# Reading a Nanobody Interface Through Its Mutations

The target is an SRPBCC family protein from a Deltaproteobacteria bacterium.

Target sequence: MTFEKEFVVGRPREEVVADLDDDRTFAAFFPDTRVTRKSERVRETSTPFRALGQSRAIRFVFETLPDGNVRFEKICDGNVWRSLEGEVKLEERPQGRTRVVLRMDGRTRTFVPEMTIRGPMRAQIEQMTRALRSRLETR

Starting nanobody, numbered sequentially along the chain: QVQLQESGGGLVQPGGSLRLSCAASGFAIRTATMRWYRQAPGEEREFVAFILSLSDYTNYADSVKGRFTISRDNGKNTLYLQMNSLKPEDTAVYFCVAWLGRRGTSWGQGTQVTVSS

Predicted structure:
Amino acid sequence: MTFEKEFVVGRPREEVVADLDDDRTFAAFFPDTRVTRKSERVRETSTPFRALGQSRAIRFVFETLPDGNVRFEKICDGNVWRSLEGEVKLEERPQGRTRVVLRMDGRTRTFVPEMTIRGPMRAQIEQMTRALRSRLETR
Amino acid sequence: QVQLQESGGGLVQPGGSLRLSCAASGFAIRTATMRWYRQAPGEEREFVAFILSLSDYTNYADSVKGRFTISRDNGKNTLYLQMNSLKPEDTAVYFCVAWLGRRGTSWGQGTQVTVSS
Repeated sequence: MTFEKEFVVGRPREEVVADLDDDRTFAAFFPDTRVTRKSERVRETSTPFRALGQSRAIRFVFETLPDGNVRFEKICDGNVWRSLEGEVKLEERPQGRTRVVLRMDGRTRTFVPEMTIRGPMRAQIEQMTRALRSRLETR
Repeated sequence: QVQLQESGGGLVQPGGSLRLSCAASGFAIRTATMRWYRQAPGEEREFVAFILSLSDYTNYADSVKGRFTISRDNGKNTLYLQMNSLKPEDTAVYFCVAWLGRRGTSWGQGTQVTVSS
């Protein structure tokens, strides 16, 4: 299943790249997210999460590419996802504006009905989009 | 066209080692997140390992961590999986997988690994 959200900010691409390349931007995606810098281009995030009476962590790895775009992968250590990957893509627009596209693509494990996960995942990408917009808009 | 061809599978005794190769064509592996998946008979395909497109960052399924090593040679456009301390539960068809962002996901045809005494 694929989820995509986009918005436009009134800032040049190079300014948006700099703000996207910031630990605080990744920490803002979800409440209580910890960011660990693994290298110049790689960050791990860990977000506490409670499901079925158990305490768990949702973990992602993000790679910032030389062009400023970001690719990411979920560290699939649970029973829900076979894979979940995505990207934050920054596209230059006229008059010094930037289009921000957040895309996620996932496949659940066979015994996990996609219908039960689709709503929660849509809500998660909407939250990430709001966090990105808040971080990347001026002031 | 994107193509992935695995090789290096075979029959091995428990405790043995194998090295799988995945020759890629139609794209440069340094531009893709490369992955290994495996499928045992009657089971779903399961994640084994990935390596990020430009970084040396790797991640492994808990069941193989410390025994398997994913690597690549960008000059040969080839992905590797070094499998050590093999166990009967490692018996599966192993698939090379490339995620190319917007271009999507490509799968190899798989190579059989059998761990049996």

All structures and binding effects here are inferred by computation rather than observed.

## Step 1: Position 54

We mutate the binder's leucine 54 to phenylalanine. This CDR2 leucine rests against target Leu65 and Pro66, and its backbone hydrogen-bonds to Glu63. According to the prediction, the mutation makes the binder far better at holding the target, and the variant becomes the current lead. The partners are unchanged, so the broader ring probably just covers this nonpolar patch more fully.

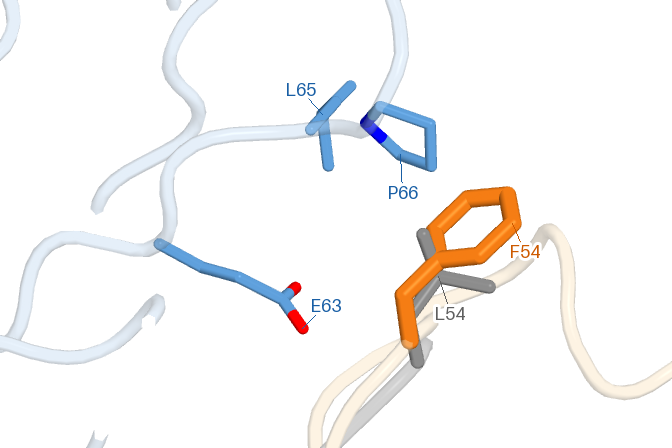
Leucine 54 to phenylalanine, with the old side chain gray, the new one orange, and target Glu63, Leu65 and Pro66 blue. Each close-up shows one of several predicted models, with close polar atoms joined by dashes; the text goes by what most predictions agree on, which may be fewer bonds.

## Step 2: Positions 35 and 55

We change arginine 35 to phenylalanine and serine 55 to arginine. In CDR1, Arg35 forms salt bridges with target Glu73 and Glu85; in CDR2, Ser55 hydrogen-bonds to target Glu63. When introduced together, the mutations severely impair predicted binding and are dropped. No reliable binding arrangement emerges. Losing either polar anchor could be responsible.

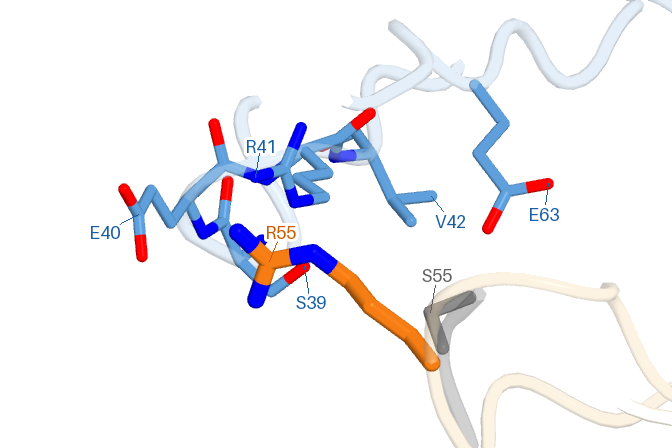
Serine 55 to arginine, overlaid on the earlier design's pose, near target Arg41, Val42 and Glu63.

## Step 3: Positions 59 and 103

Next come asparagine 59 to glutamate and arginine 103 to glycine. Asn59, in CDR2, grazes target Ile75, while the binder's Arg103, in CDR3, has no lasting contact. With both in place, predicted binding is stronger, and this becomes the current lead.

Glu59 lies more fully against Ile75 but approaches the like charge of target Glu44, which binder Tyr57 stops touching. Gly103 has no steady partner, and binder Arg102 now sits near the target's Arg103. These mixed changes do not explain the gain, and neither mutation can take sole credit.

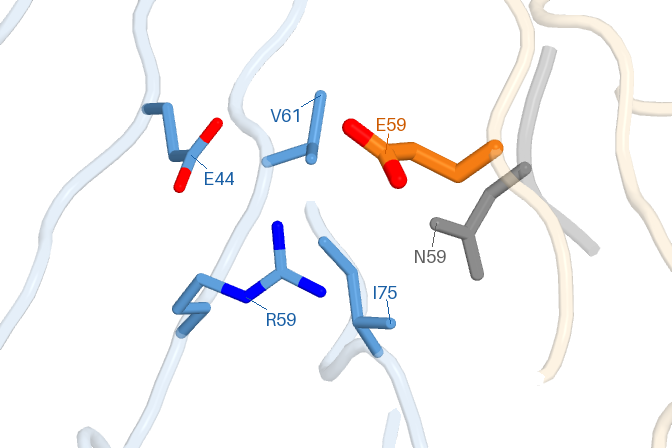
Asparagine 59 to glutamate, with target Glu44, Arg59, Val61 and Ile75.

## Step 4: Position 99

We mutate tryptophan 99 to methionine. This CDR3 ring lies across target Arg71, Glu85 and Gly86. Carrying methionine, the binder has weaker predicted binding, so tryptophan stays. Met99 reaches only Glu85, and binder Arg35 loses its salt bridge to that residue. The flat ring likely both covers the strand surface and supports the neighboring charge pair.

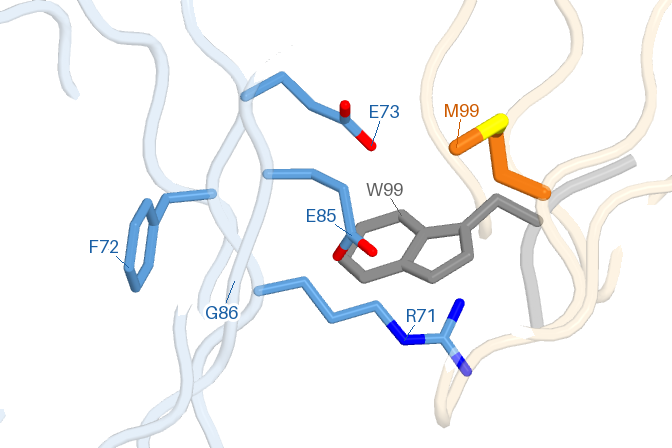
Tryptophan 99 to methionine, with target Arg71, Glu85 and Gly86.

## Step 5: Positions 33 and 59

We change threonine 33 to phenylalanine and return glutamate 59 to asparagine. Thr33, in CDR1, only brushes target Arg71 and Glu73; Glu59 rests on Ile75. Against the target, this form is predicted to perform far worse than the current lead and is discarded.

Phe33 contacts Arg71, Phe72 and Glu73, but binder Ser53 loses a hydrogen bond to Arg71. Asn59 loosens its contact with Ile75, while binder Tyr57 regains target Glu44. Crowding by the ring is plausible, though the reversion may contribute.

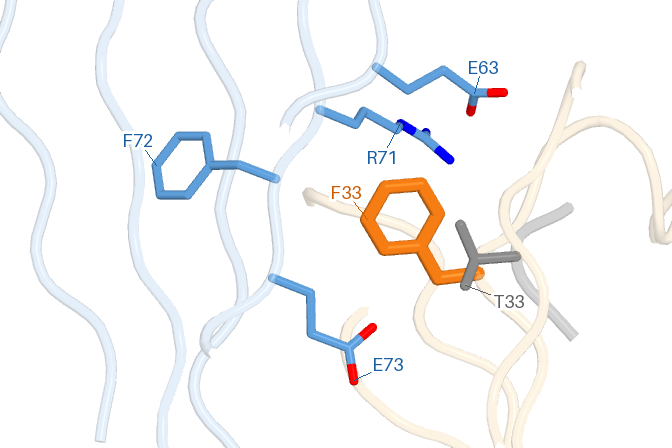
Threonine 33 to phenylalanine, with target Glu63, Arg71, Phe72 and Glu73.

## Step 6: Positions 35 and 55

Now we try arginine 35 to leucine and serine 55 to alanine, at the sites that engage target Glu73 and Glu85, and Glu63, respectively. The prediction is that the pair makes the binder much worse at holding the target, so it is rejected. Again the complex has no dependable model. Neither new side chain can hydrogen-bond to a carboxylate, which suggests that at least one of these polar roles matters.

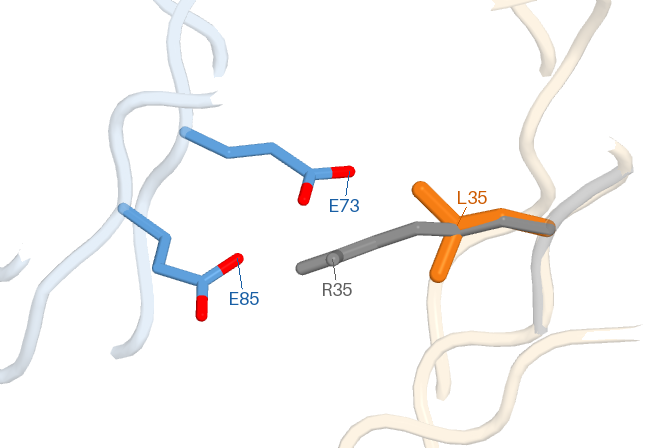
Arginine 35 to leucine, overlaid on the earlier design's pose, with target Glu73 and Glu85.

## Step 7: Position 57

We mutate tyrosine 57 to glutamate. This CDR2 ring sits against target Lys38, Val42 and Val61. Once introduced, the mutation greatly impairs predicted binding, and we keep tyrosine. Glu57 touches Lys38, Ser39 and Val42 but not Val61, and binder Glu59 gains a salt bridge to Lys38. An exposed charge pair apparently cannot replace aromatic cover over the valines.

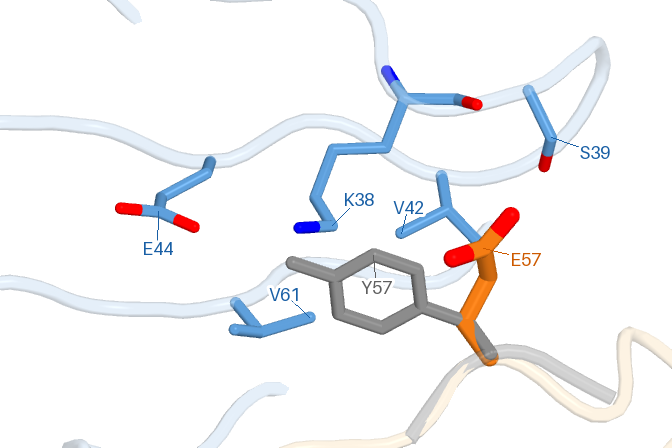
Tyrosine 57 to glutamate, with target Lys38, Ser39, Val42 and Val61.

## Step 8: Positions 55 and 101

We change serine 55 to tyrosine and glycine 101 to glutamate. Ser55 bonds to target Glu63, and Gly101, in CDR3, skims Arg71 and Glu87. With these in place, modelled binding is far weaker, and neither is kept.

Tyr55 leans on Arg41, Val42 and Glu63 without serine's hydrogen bonds, and Glu101 comes near the negative target Asp67. Binder Thr31 and Ser53 lose their bonds to Arg71, though Trp99 gains one. Both disrupted bonding and repulsion could contribute.

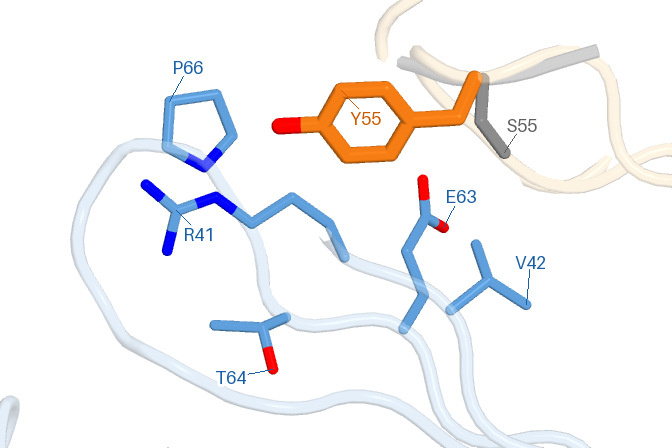
Serine 55 to tyrosine, with target Arg41, Val42 and Glu63.

## Step 9: Position 52

We mutate leucine 52 to alanine. This CDR2 leucine nestles against target Val42 and Glu63. Carrying alanine, the binder is heavily impaired in predicted binding, so leucine remains. Ala52 hardly reaches Glu63 and loses Val42, probably leaving a gap. A new hydrogen bond from binder Thr105 to target Glu85 does not compensate.

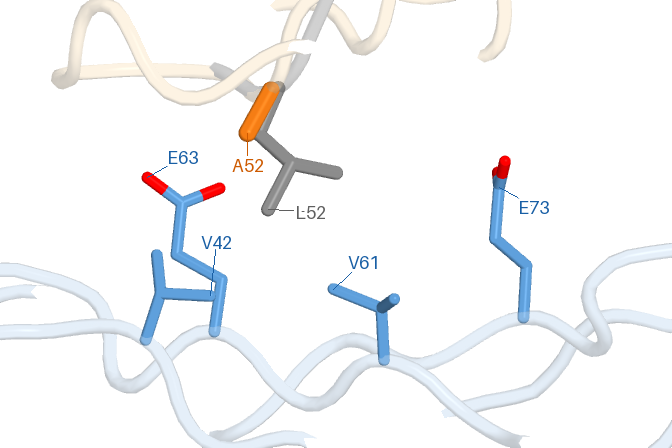
Leucine 52 to alanine, with target Val42, Val61 and Glu63.

## Step 10: Position 54

We change phenylalanine 54 to serine, at the site covering target Leu65 and Pro66. The serine form is predicted to perform worse than the current lead and is set aside. Ser54 hydrogen-bonds to Glu63 but leaves both nonpolar residues uncovered. As in step 1, nonpolar coverage seems to be what counts here.

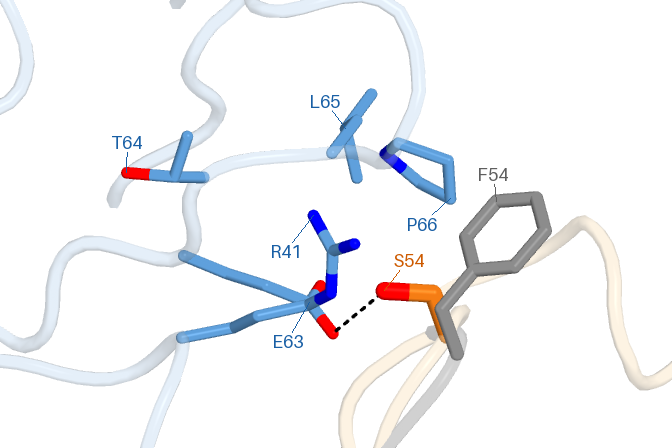
Phenylalanine 54 to serine, with target Glu63, Leu65 and Pro66.

## Step 11: Position 53

We mutate serine 53 to asparagine. This CDR2 serine hydrogen-bonds to target Glu63 and Arg71. According to the prediction, the mutation leaves the binder far worse at holding the target, so serine stays. Asn53 touches Arg71 without those bonds, and binder Phe54 trades Leu65 for Arg41. The longer side chain probably displaces the loop: being polar is not enough.

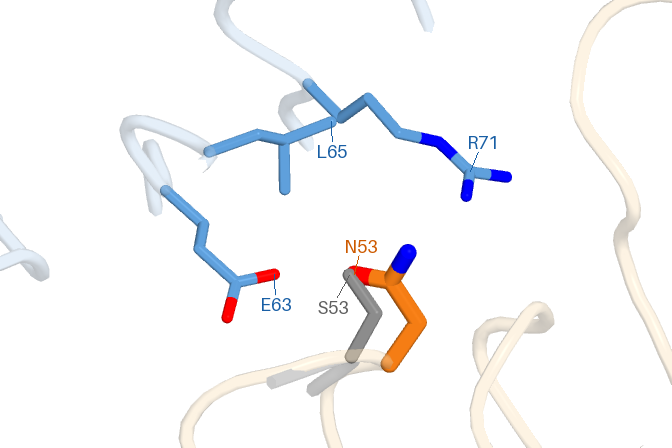
Serine 53 to asparagine, with target Glu63, Leu65 and Arg71.

## Step 12: Position 54

We change phenylalanine 54 to tyrosine, adding a hydroxyl to the ring on target Leu65 and Pro66. The mutation has essentially no effect on predicted binding, and the current lead keeps phenylalanine. Tyr54 touches the same residues, suggesting that the ring does the work and the hydroxyl is merely tolerated.

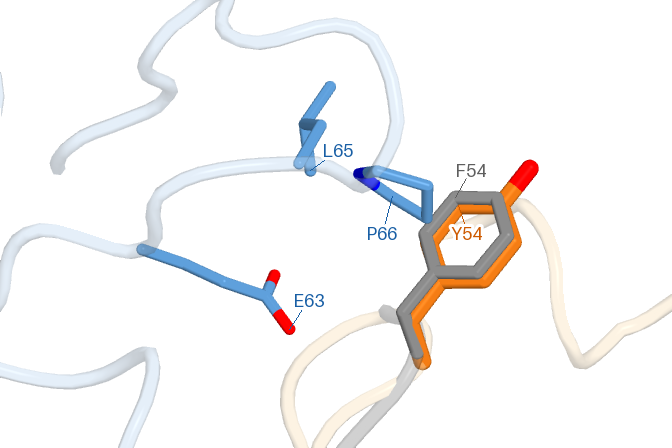
Phenylalanine 54 to tyrosine, with target Glu63, Leu65 and Pro66.

## Step 13: Position 33

We mutate threonine 33 to tyrosine, where the binder lightly touches target Arg71 and Glu73. With tyrosine in place, predicted binding is weaker, so threonine is retained.

Tyr33 contacts Arg71, Phe72 and Glu73 and hydrogen-bonds to Glu63 and the Arg71 backbone. However, binder Ser53 loses its bond to Arg71, as in step 5, and Phe54 slips off Leu65. A ring here seems to gain contacts at the expense of CDR2.

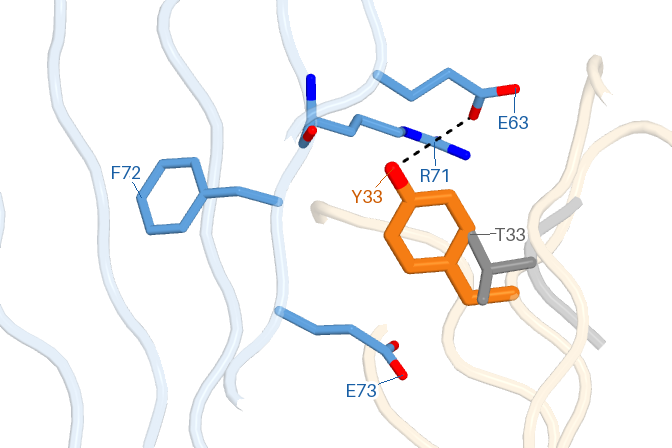
Threonine 33 to tyrosine, with target Glu63, Arg71, Phe72 and Glu73.

## Step 14: Position 105

We change threonine 105 to tyrosine. This CDR3 threonine just reaches target Glu85. Carrying tyrosine, the binder shows much poorer predicted binding, and the mutation is dropped. Tyr105 lies against Ser83 and Glu85 and hydrogen-bonds to the latter. These apparently favorable contacts do not explain the loss.

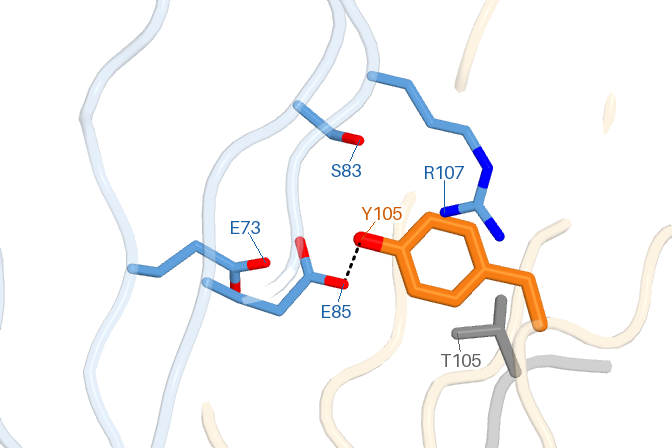
Threonine 105 to tyrosine, with target Ser83 and Glu85.

## Step 15: Positions 50 and 59

We mutate phenylalanine 50 to leucine and glutamate 59 to glutamine. Phe50, in CDR2, spans target Val61, Glu73 and Ile75, and Glu59 also touches Ile75. This form is predicted to perform far worse than the current lead and is not kept.

Gln59 retains Ile75 and removes the repulsion with target Glu44, but Leu50 only grazes Glu73. Binder Tyr37 also loses its hydrogen bond to the backbone of target Arg82. The missing ring is the likelier cause, though this pair cannot establish that.

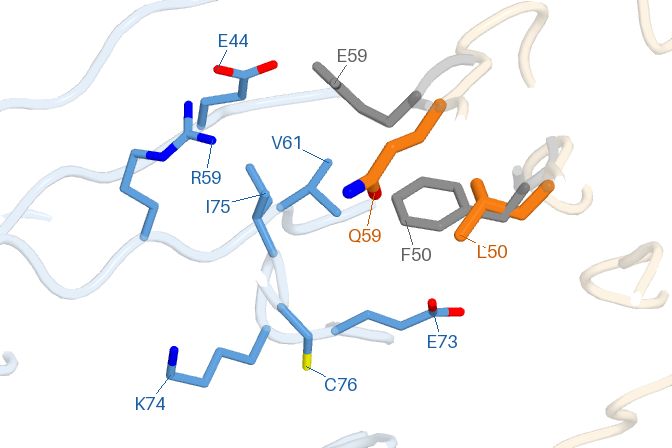
Phenylalanine 50 to leucine and glutamate 59 to glutamine, with target Glu44, Val61, Glu73 and Ile75.

## Step 16: Position 102

We change arginine 102 to glycine. This CDR3 arginine forms a salt bridge with target Glu4 and a backbone hydrogen bond to Glu87, and sits near the positive target Arg103. The mutation is predicted to make the binder better at holding the target, and the variant becomes the current lead. Gly102 keeps only the backbone bond. Relief from repulsion, or a more accommodating loop, may outweigh the lost salt bridge.

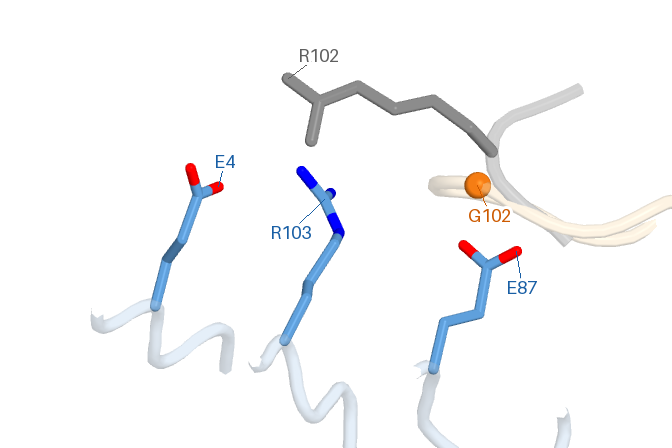
Arginine 102 to glycine, with target Glu4, Glu87 and Arg103.

## Step 17: Position 50

We mutate phenylalanine 50 to tyrosine, at the site against target Val61, Glu73 and Ile75. Introducing the hydroxyl sharply impairs predicted binding, so phenylalanine stays. Tyr50 keeps only Glu73, binder Glu59 leaves Ile75, and Tyr37 again loses its bond to Arg82. Unlike position 54, this site seems to need a close, wholly nonpolar fit.

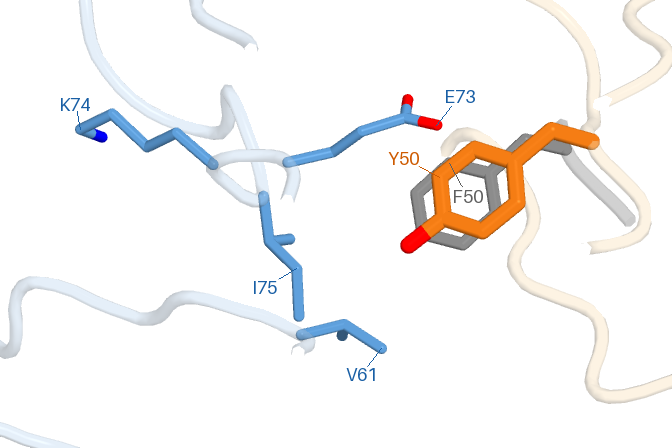
Phenylalanine 50 to tyrosine, with target Val61, Glu73 and Ile75.

## What this target wants

The best design comes from step 16. It carries leucine 54 to phenylalanine, asparagine 59 to glutamate, arginine 102 to glycine and arginine 103 to glycine, and its predicted binding is far better than at the start.

Final sequence: QVQLQESGGGLVQPGGSLRLSCAASGFAIRTATMRWYRQAPGEEREFVAFILSFSDYTEYADSVKGRFTISRDNGKNTLYLQMNSLKPEDTAVYFCVAWLGGGGTSWGQGTQVTVSS

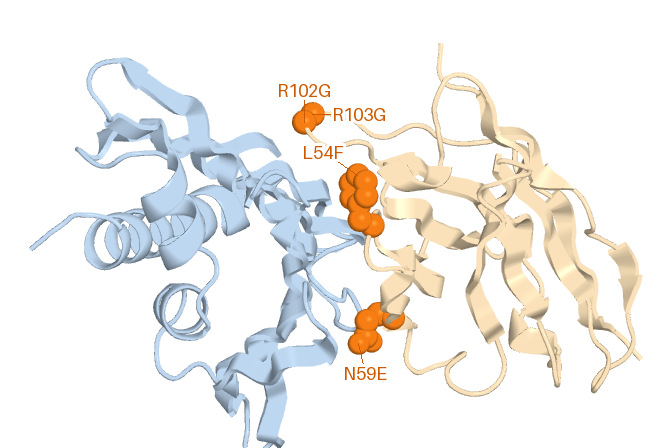
The final complex, with the target pale blue, the binder pale orange and the mutated side chains as orange spheres.

The predictions favor nonpolar cover from CDR2: Phe50 on target Val61 and Ile75, Leu52 and Tyr57 on Val42 and Val61, and phenylalanine or tyrosine at 54 on Leu65 and Pro66. In CDR3, they favor the broad ring of Trp99 over target Arg71, Glu85 and Gly86.

They also favor a small hydrogen-bonding serine at 53, facing target Glu63 and Arg71. Ser55 on Glu63 and Arg35 on Glu73 and Glu85 look worth keeping, although each was changed only in pairs, as were Glu59 and Gly103. The binder's framework Tyr37 and Glu44 hold target Arg82 in the model but are untested.

The predictions argue against aromatic bulk at 33 or 105, a hydroxyl on the ring at 50, shrinking the side chains at 52, 54 or 99, glutamate at 57, and arginine at 102 near the target's Arg103. They reward preserving the fit of CDR2 more than simply adding contacts.